# Mutating a minibinder against the copper chaperone PCu(A)C

The target is the copper chaperone PCu(A)C from Chitinibacter.

Target sequence: MKRGMQLGLALLLASSHVPAASWGDLRIGAPLLQRLAQQPSAGRLLLTLRNQGQLPERLLGVSASWAGNIALQQQVGPQDAPHWQVVNEVLVPAQGQFSSLAPDWRLVLQDIPAADAAALPIRLHFARAGAIELQARVLAQPS

Starting minibinder: QEEEEEAAIERIIQKLLKKLDKAYAKGDPSKEFQRALIKAIEKLMFMLEDDDDEFYARRRRRRRQ

All structures and outcomes here come from computational prediction, not from an assay.

## Glu6Val/Leu20Phe/Arg59Gln

In the starting design, the first reference, Glu6 on helix 1 formed a salt bridge with target Arg137, Leu20 grazed target Leu101, and Arg59 had no lasting contact. The candidate was computed to be unfavorable. Val6 lost the bridge, Phe20 only brushed the target, and binder Tyr24 let go of target Leu101 and Pro103. Although binder Asp52 picked up Arg137, the rearrangement may have cost more than it returned.

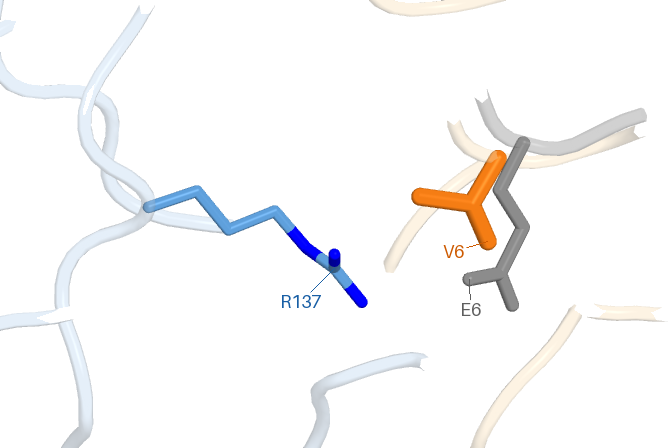
Glu6Val near target Arg137, with the old binder overlaid on the new pose (old side chain gray, new orange, target residues blue). Dashes in these pictures mark polar contacts in a single prediction; some don't hold up in repeat predictions, and the text doesn't count them.

## Tyr24Val/Glu42His/Asp53Thr

Binder Tyr24 hydrogen-bonded to the backbone of target Leu101 and lay against Pro103. Glu42, on helix 2, met target Thr48 and hydrogen-bonded to Ser99, while Asp53 had no partner. These mutations were computed to be neutral. His42 kept both partners, but Val24 lost its own, suggesting that the contacts at position 24 were dispensable here.

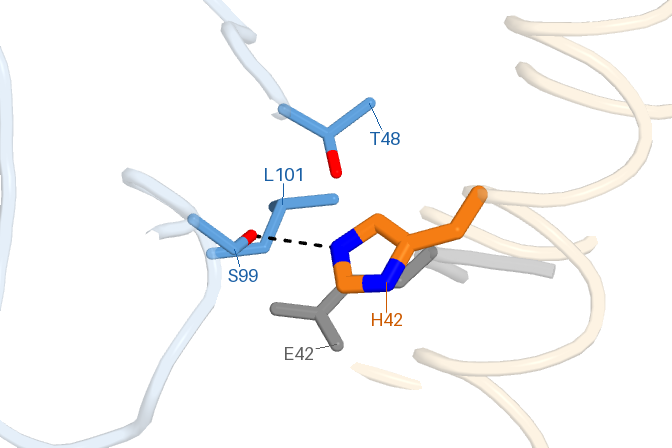
Glu42His with target Thr48, Ser99 and Leu101.

## Tyr56Phe

Tyr56, on the binder's third helix, made no consistent contact with the target. Removing its hydroxyl was computed to be neutral, which fits with Phe56 also staying off the interface.

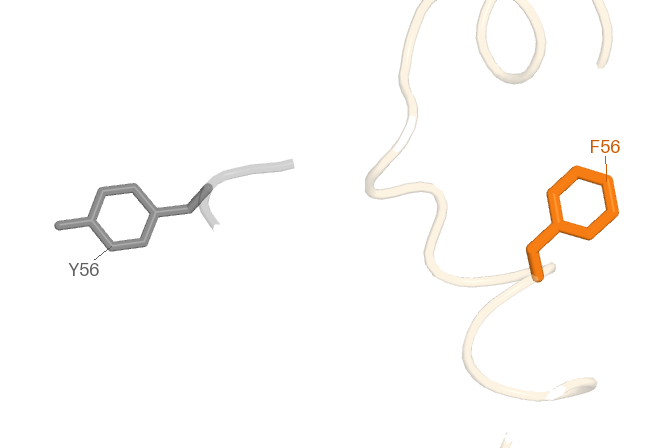
Tyr56Phe, with the old binder overlaid on the new pose and no target residue near enough to draw.

## Tyr24Arg/Ile38Gln/Met47Ile

Binder Tyr24 and Ile38 both engaged the target loop around Leu101, whereas Met47 had no partner. This combination was computed to be favorable and became the reference.

Arg24 preserved the backbone hydrogen bond to Leu101 and the packing against Pro103, Gln38 still rested on Leu101, and Ile47 stayed free. Long polar side chains may suit an exposed loop, offering carbon for packing and tips that tolerate water. Binder Leu48 also reached target Ala30, but the contacts changed too little to explain the gain or credit one mutation.

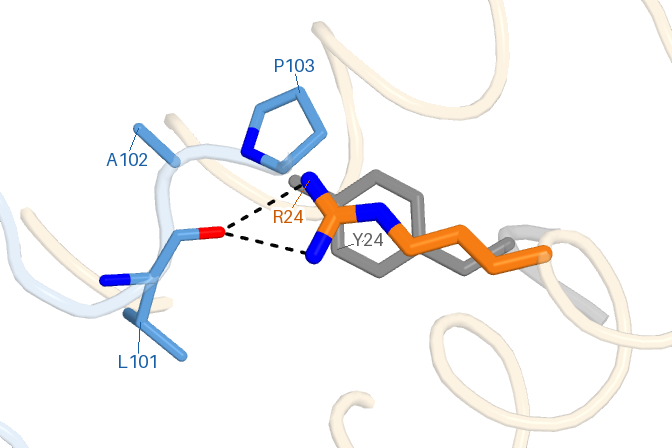
Tyr24Arg beside target Leu101, Ala102 and Pro103.

## Glu2Asn/Lys39Met/Tyr56Asn

Binder Glu2 skimmed target Gln6, Lys39 skimmed target Gln97, and Tyr56 was unengaged. The computed effect was neutral. None of the replacements held on to the target, so those glancing contacts probably mattered little.

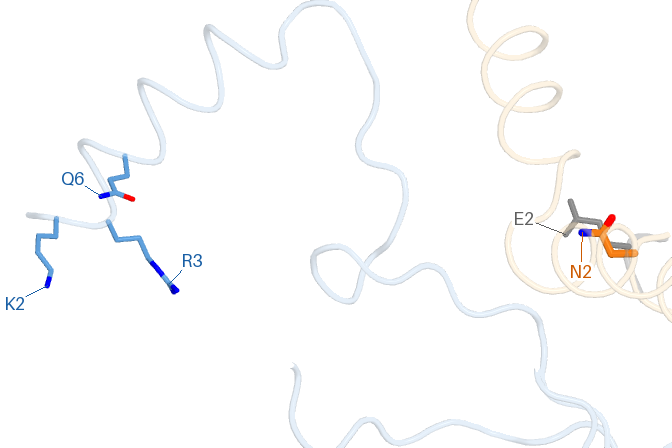
Glu2Asn near target Lys2, Arg3 and Gln6.

## Phe46Tyr

Binder Phe46 nestled among target Arg27, Ile28, Gly29, Thr48 and Arg50. Adding a hydroxyl was computed to be neutral. Tyr46 kept that packing and hydrogen-bonded to the backbone of target Leu49 and Arg50. The new bonds may only have repaid the cost of taking the hydroxyl out of water.

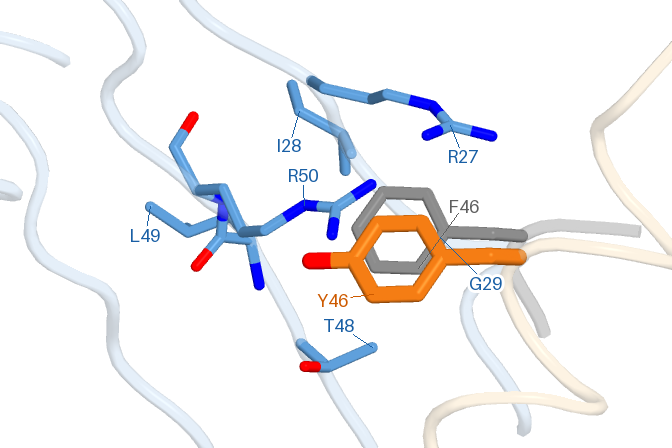
Phe46Tyr among target Arg27, Ile28, Gly29, Thr48, Leu49 and Arg50.

## Glu2Lys

Binder Glu2 had only its faint contact with target Gln6. Reversing the charge was computed to be neutral. Lys2 found no regular partner, as might be expected at the tip of a helix.

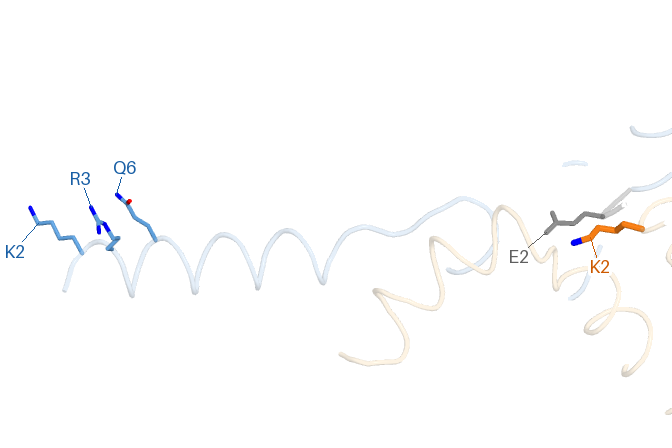
Glu2Lys near target Lys2, Arg3 and Gln6.

## Gln14Ile/Asp50Glu/Arg63Gly

Gln14, on helix 1, leaned on target Leu139 and hydrogen-bonded to the backbone of Ala140. Binder Asp50 sat unpaired in a loop, and Arg63 hydrogen-bonded to target Gln6. Together, the mutations were computed to be neutral. Both hydrogen bonds disappeared and Glu50 stayed unpaired, but Ile14 lay against Leu139 and Ala140, where nonpolar contact may have compensated.

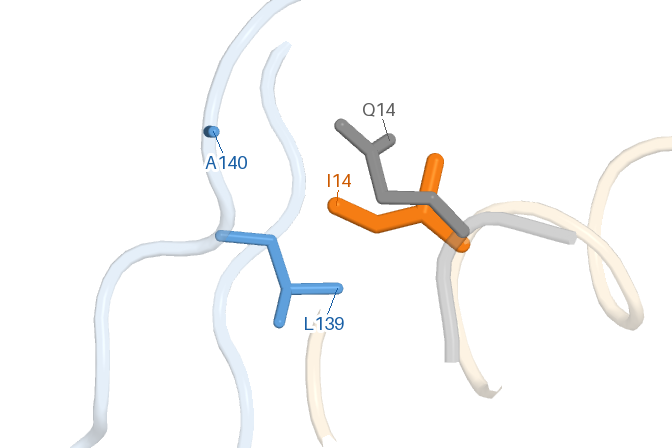
Gln14Ile by target Leu139 and Ala140, with the old binder overlaid on the new pose.

## Asp53Gly

Binder Asp53, on helix 3, had no persistent partner. Glycine there was computed to be neutral and made no lasting contact either. It tends to loosen helices, but this one apparently contributed little to the interface.

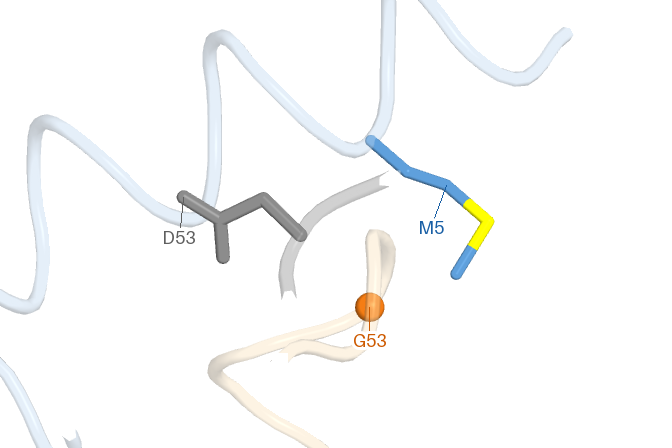
Asp53Gly near target Met5, with the old binder overlaid on the new pose.

## Glu2Leu/Glu6Ala/Asp50Glu

Binder Glu2 brushed target Gln6, Glu6 paired with target Arg137, and Asp50 was free. This candidate was computed to be strongly unfavorable. The binder adopted a different pose, with Ala6 just grazing Arg137 and neither Leu2 nor Glu50 engaged. The lost salt bridge was the clearest local change, but it cannot be separated from the other mutations and may not explain so large a drop.

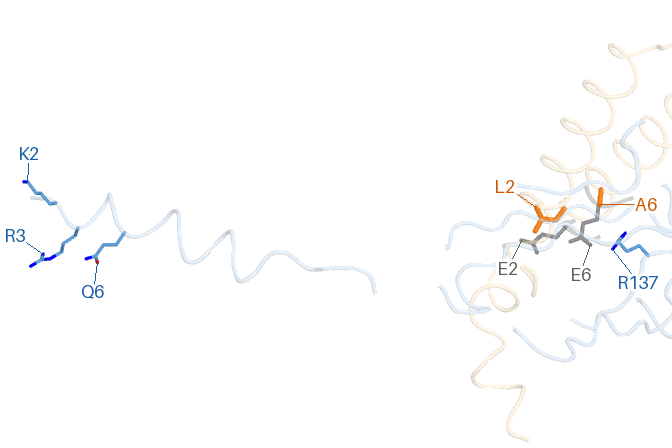
Glu6Ala and Glu2Leu with target Lys2, Arg3, Gln6 and Arg137.

## Gln14Glu

Binder Gln14 touched target Leu139 and hydrogen-bonded to the backbone of Ala140. Swapping its amide for a carboxylate was computed to be favorable, and this candidate became the reference, retaining Arg24, Gln38 and Ile47.

Glu14 kept the old contacts and added both packing and a backbone hydrogen bond at target Gln141. A carboxylate accepts hydrogen bonds through both oxygens, which likely suits the backbone NH groups of this target loop. As the only mutation, it can take the credit.

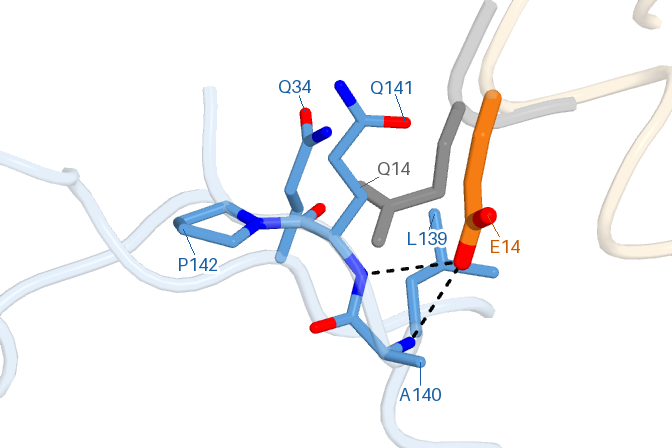
Gln14Glu with target Gln34, Leu139, Ala140, Gln141 and Pro142.

## Ile13Leu/Phe46Tyr/Arg60Glu

Binder Ile13 rested on target Leu32, Phe46 occupied its site between target Arg27 and Arg50, and Arg60 was unengaged. The set was computed to be unfavorable. Leu13 only skimmed target Leu32 and Leu139, Tyr46 retained just Arg27, and Glu60 remained free. Since Phe46Tyr alone had been tolerated, leucine's different branching may have unsettled the fit, though the charge reversal at 60 could also have contributed.

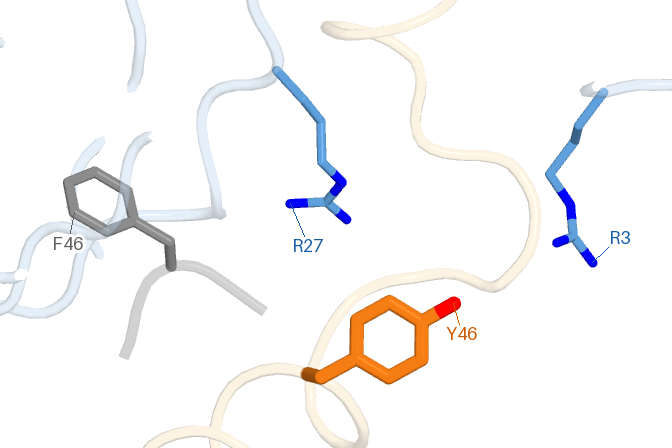
Phe46Tyr with target Arg3 and Arg27, the old binder overlaid on the new pose.

## Leu17Ala/Gln38Ile/Phe46Arg

Binder Leu17 contacted target Leu46, Gln38 met target Leu101, and Phe46 lay in its arginine-flanked site. The computed result was strongly unfavorable, and the binder could not be placed reliably. Alanine would remove hydrophobic bulk, while arginine would bring positive charge near target Arg27 and Arg50. Both are likelier culprits than Ile38, which the starting design had accommodated.

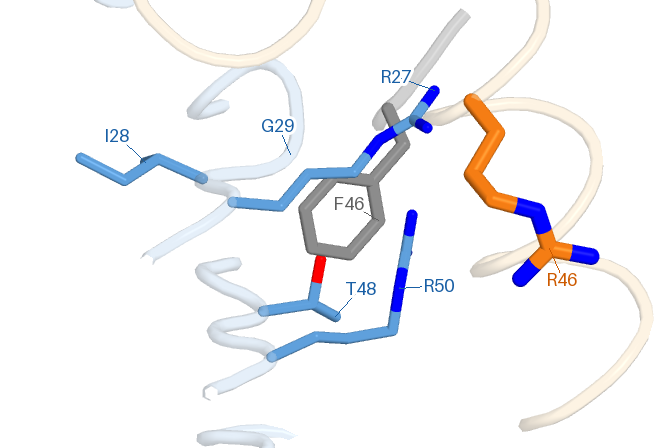
Phe46Arg with target Arg27, Ile28, Gly29, Thr48 and Arg50.

## Asp50Glu

In the current reference, binder Asp50 touched target Met5. Lengthening it was computed to be neutral. Glu50 formed a salt bridge with target Arg27 instead, apparently an even trade at the edge of the interface.

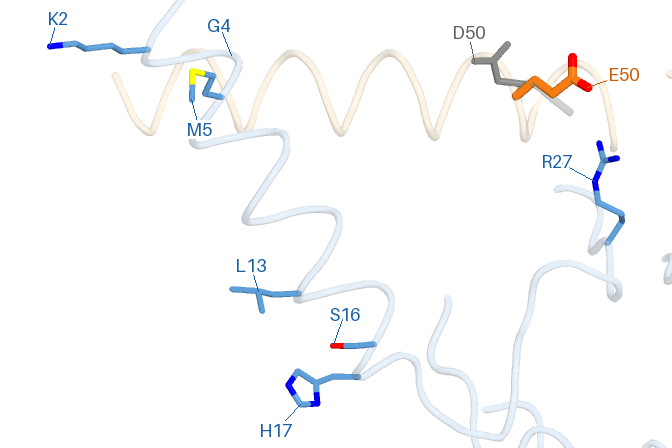
Asp50Glu with nearby target residues, including Met5 and Arg27.

## Glu49Ala

Binder Glu49, late in helix 2, lay against target Gly29 and Ala30. Trimming it was computed to be neutral. Ala49 kept both contacts, suggesting that the carboxylate was not needed for them.

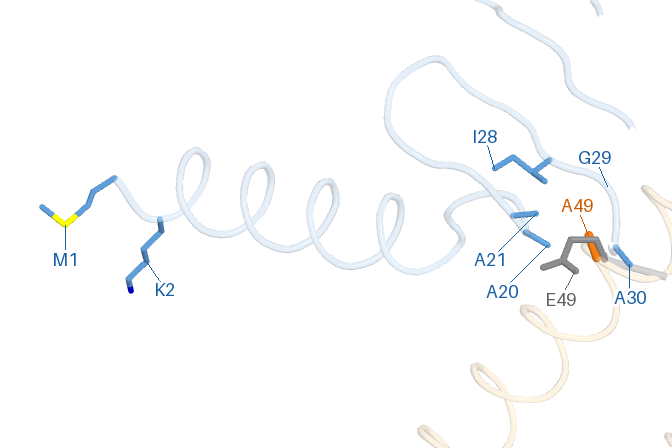
Glu49Ala with nearby target residues, including Ile28, Gly29 and Ala30.

## Glu6Ala/Glu49Ala/Arg60Ala

Binder Glu6 bridged to target Arg137, Glu49 touched target Gly29 and Ala30, and Arg60 had no partner. The three alanines were computed to be neutral. Ala49 held its contacts and Ala60 stayed free, while Ala6 gave up the bridge. That bridge was therefore dispensable in this background, perhaps because binder Glu10 also paired with Arg137 in the reference.

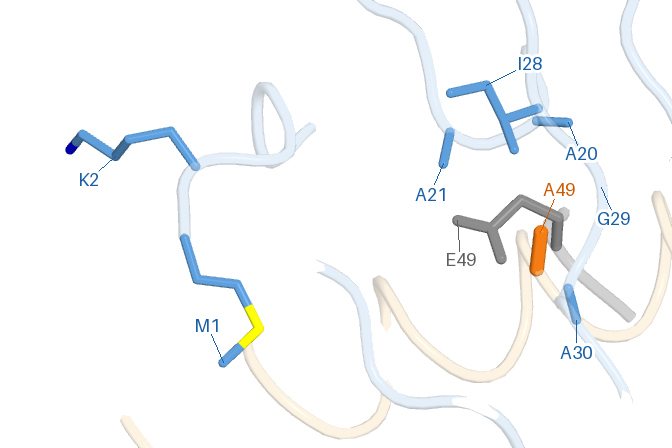
Glu49Ala in the triple mutant, with target residues including Gly29 and Ala30.

## Lys43Glu

Binder Lys43, on helix 2, had no regular contact with the target. The charge reversal was computed to be neutral, even though Glu43 formed a salt bridge with target Arg50. Exposed ion pairs often add little because water competes for both partners.

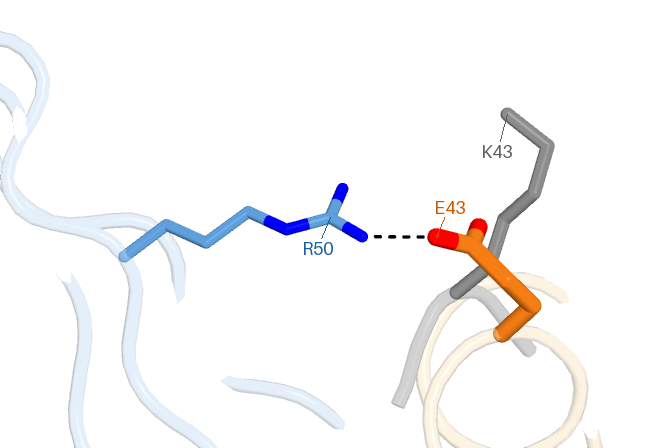
Lys43Glu with target Arg50.

## Glu6Ala/Asp21Pro/Asp50Glu

Binder Glu6 and Asp21 formed salt bridges with target Arg137 and Arg44, respectively, and Asp50 touched target Met5. This candidate was computed to be strongly unfavorable, leaving no trustworthy binding geometry. The other two mutations had each been tolerated elsewhere, so suspicion falls on proline, which would remove the Arg44 bridge and could distort helix 1. Still, Glu6Ala and Asp50Glu had also appeared together in an earlier large loss.

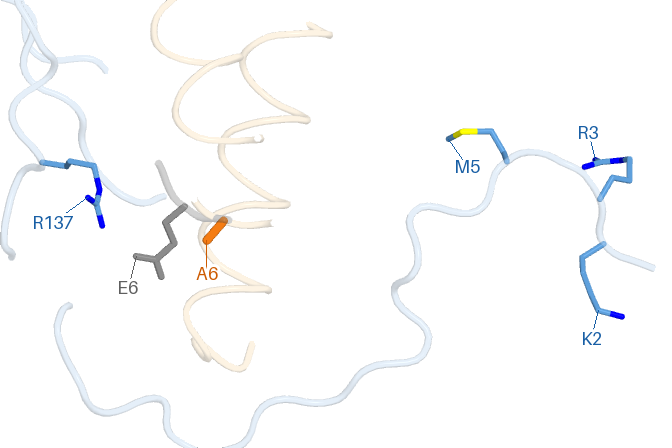
Glu6Ala with target Lys2, Arg3, Met5 and Arg137.

## The final design

The best design combined Gln14Glu/Tyr24Arg/Ile38Gln/Met47Ile. It was computed to be favorable relative to the start, with a confidently predicted interface.

Final sequence: QEEEEEAAIERIIEKLLKKLDKARAKGDPSKEFQRALQKAIEKLMFILEDDDDEFYARRRRRRRQ

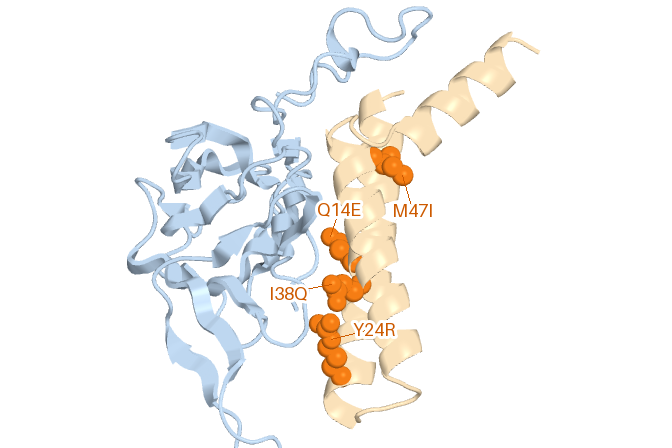
The final complex, with the target pale blue, the binder pale orange and side chains that differ from the start as orange spheres.

## What the predictions favor

The predictions favor a hydrophobic center built from the binder's first two helices. Ile13 meets target Leu32, Leu17 meets target Leu46, and Ile41 meets target Leu101. Binder Met45, never mutated, covers target Leu32 and Leu46 through Thr48 while making a backbone hydrogen bond with Ala30. Binder position 46 suits an aromatic ring, with phenylalanine and tyrosine performing alike when nothing else changed.

Around that center, the best-supported choice is glutamate at binder position 14, facing the backbone of target Ala140 and Gln141. Arg24 and Gln38 suit the target's Leu101 loop, though their benefit was seen only together with Ile47. Binder position 42 accepts glutamate or histidine as a hydrogen-bond partner for target Ser99. Acidic binder residues complement the target's arginines: Glu6 and Glu10 at Arg137, Asp21 at Arg44, and Asp51 at Arg27. Glu6 is worth keeping, although it was not always required.

Extra peripheral salt bridges and most changes to helix 3 made little computed difference. The changes to avoid, each seen only in combination, are reshaping Ile13, shrinking Leu17, placing arginine at 46, putting proline in helix 1, and pairing Glu6Ala with Asp50Glu.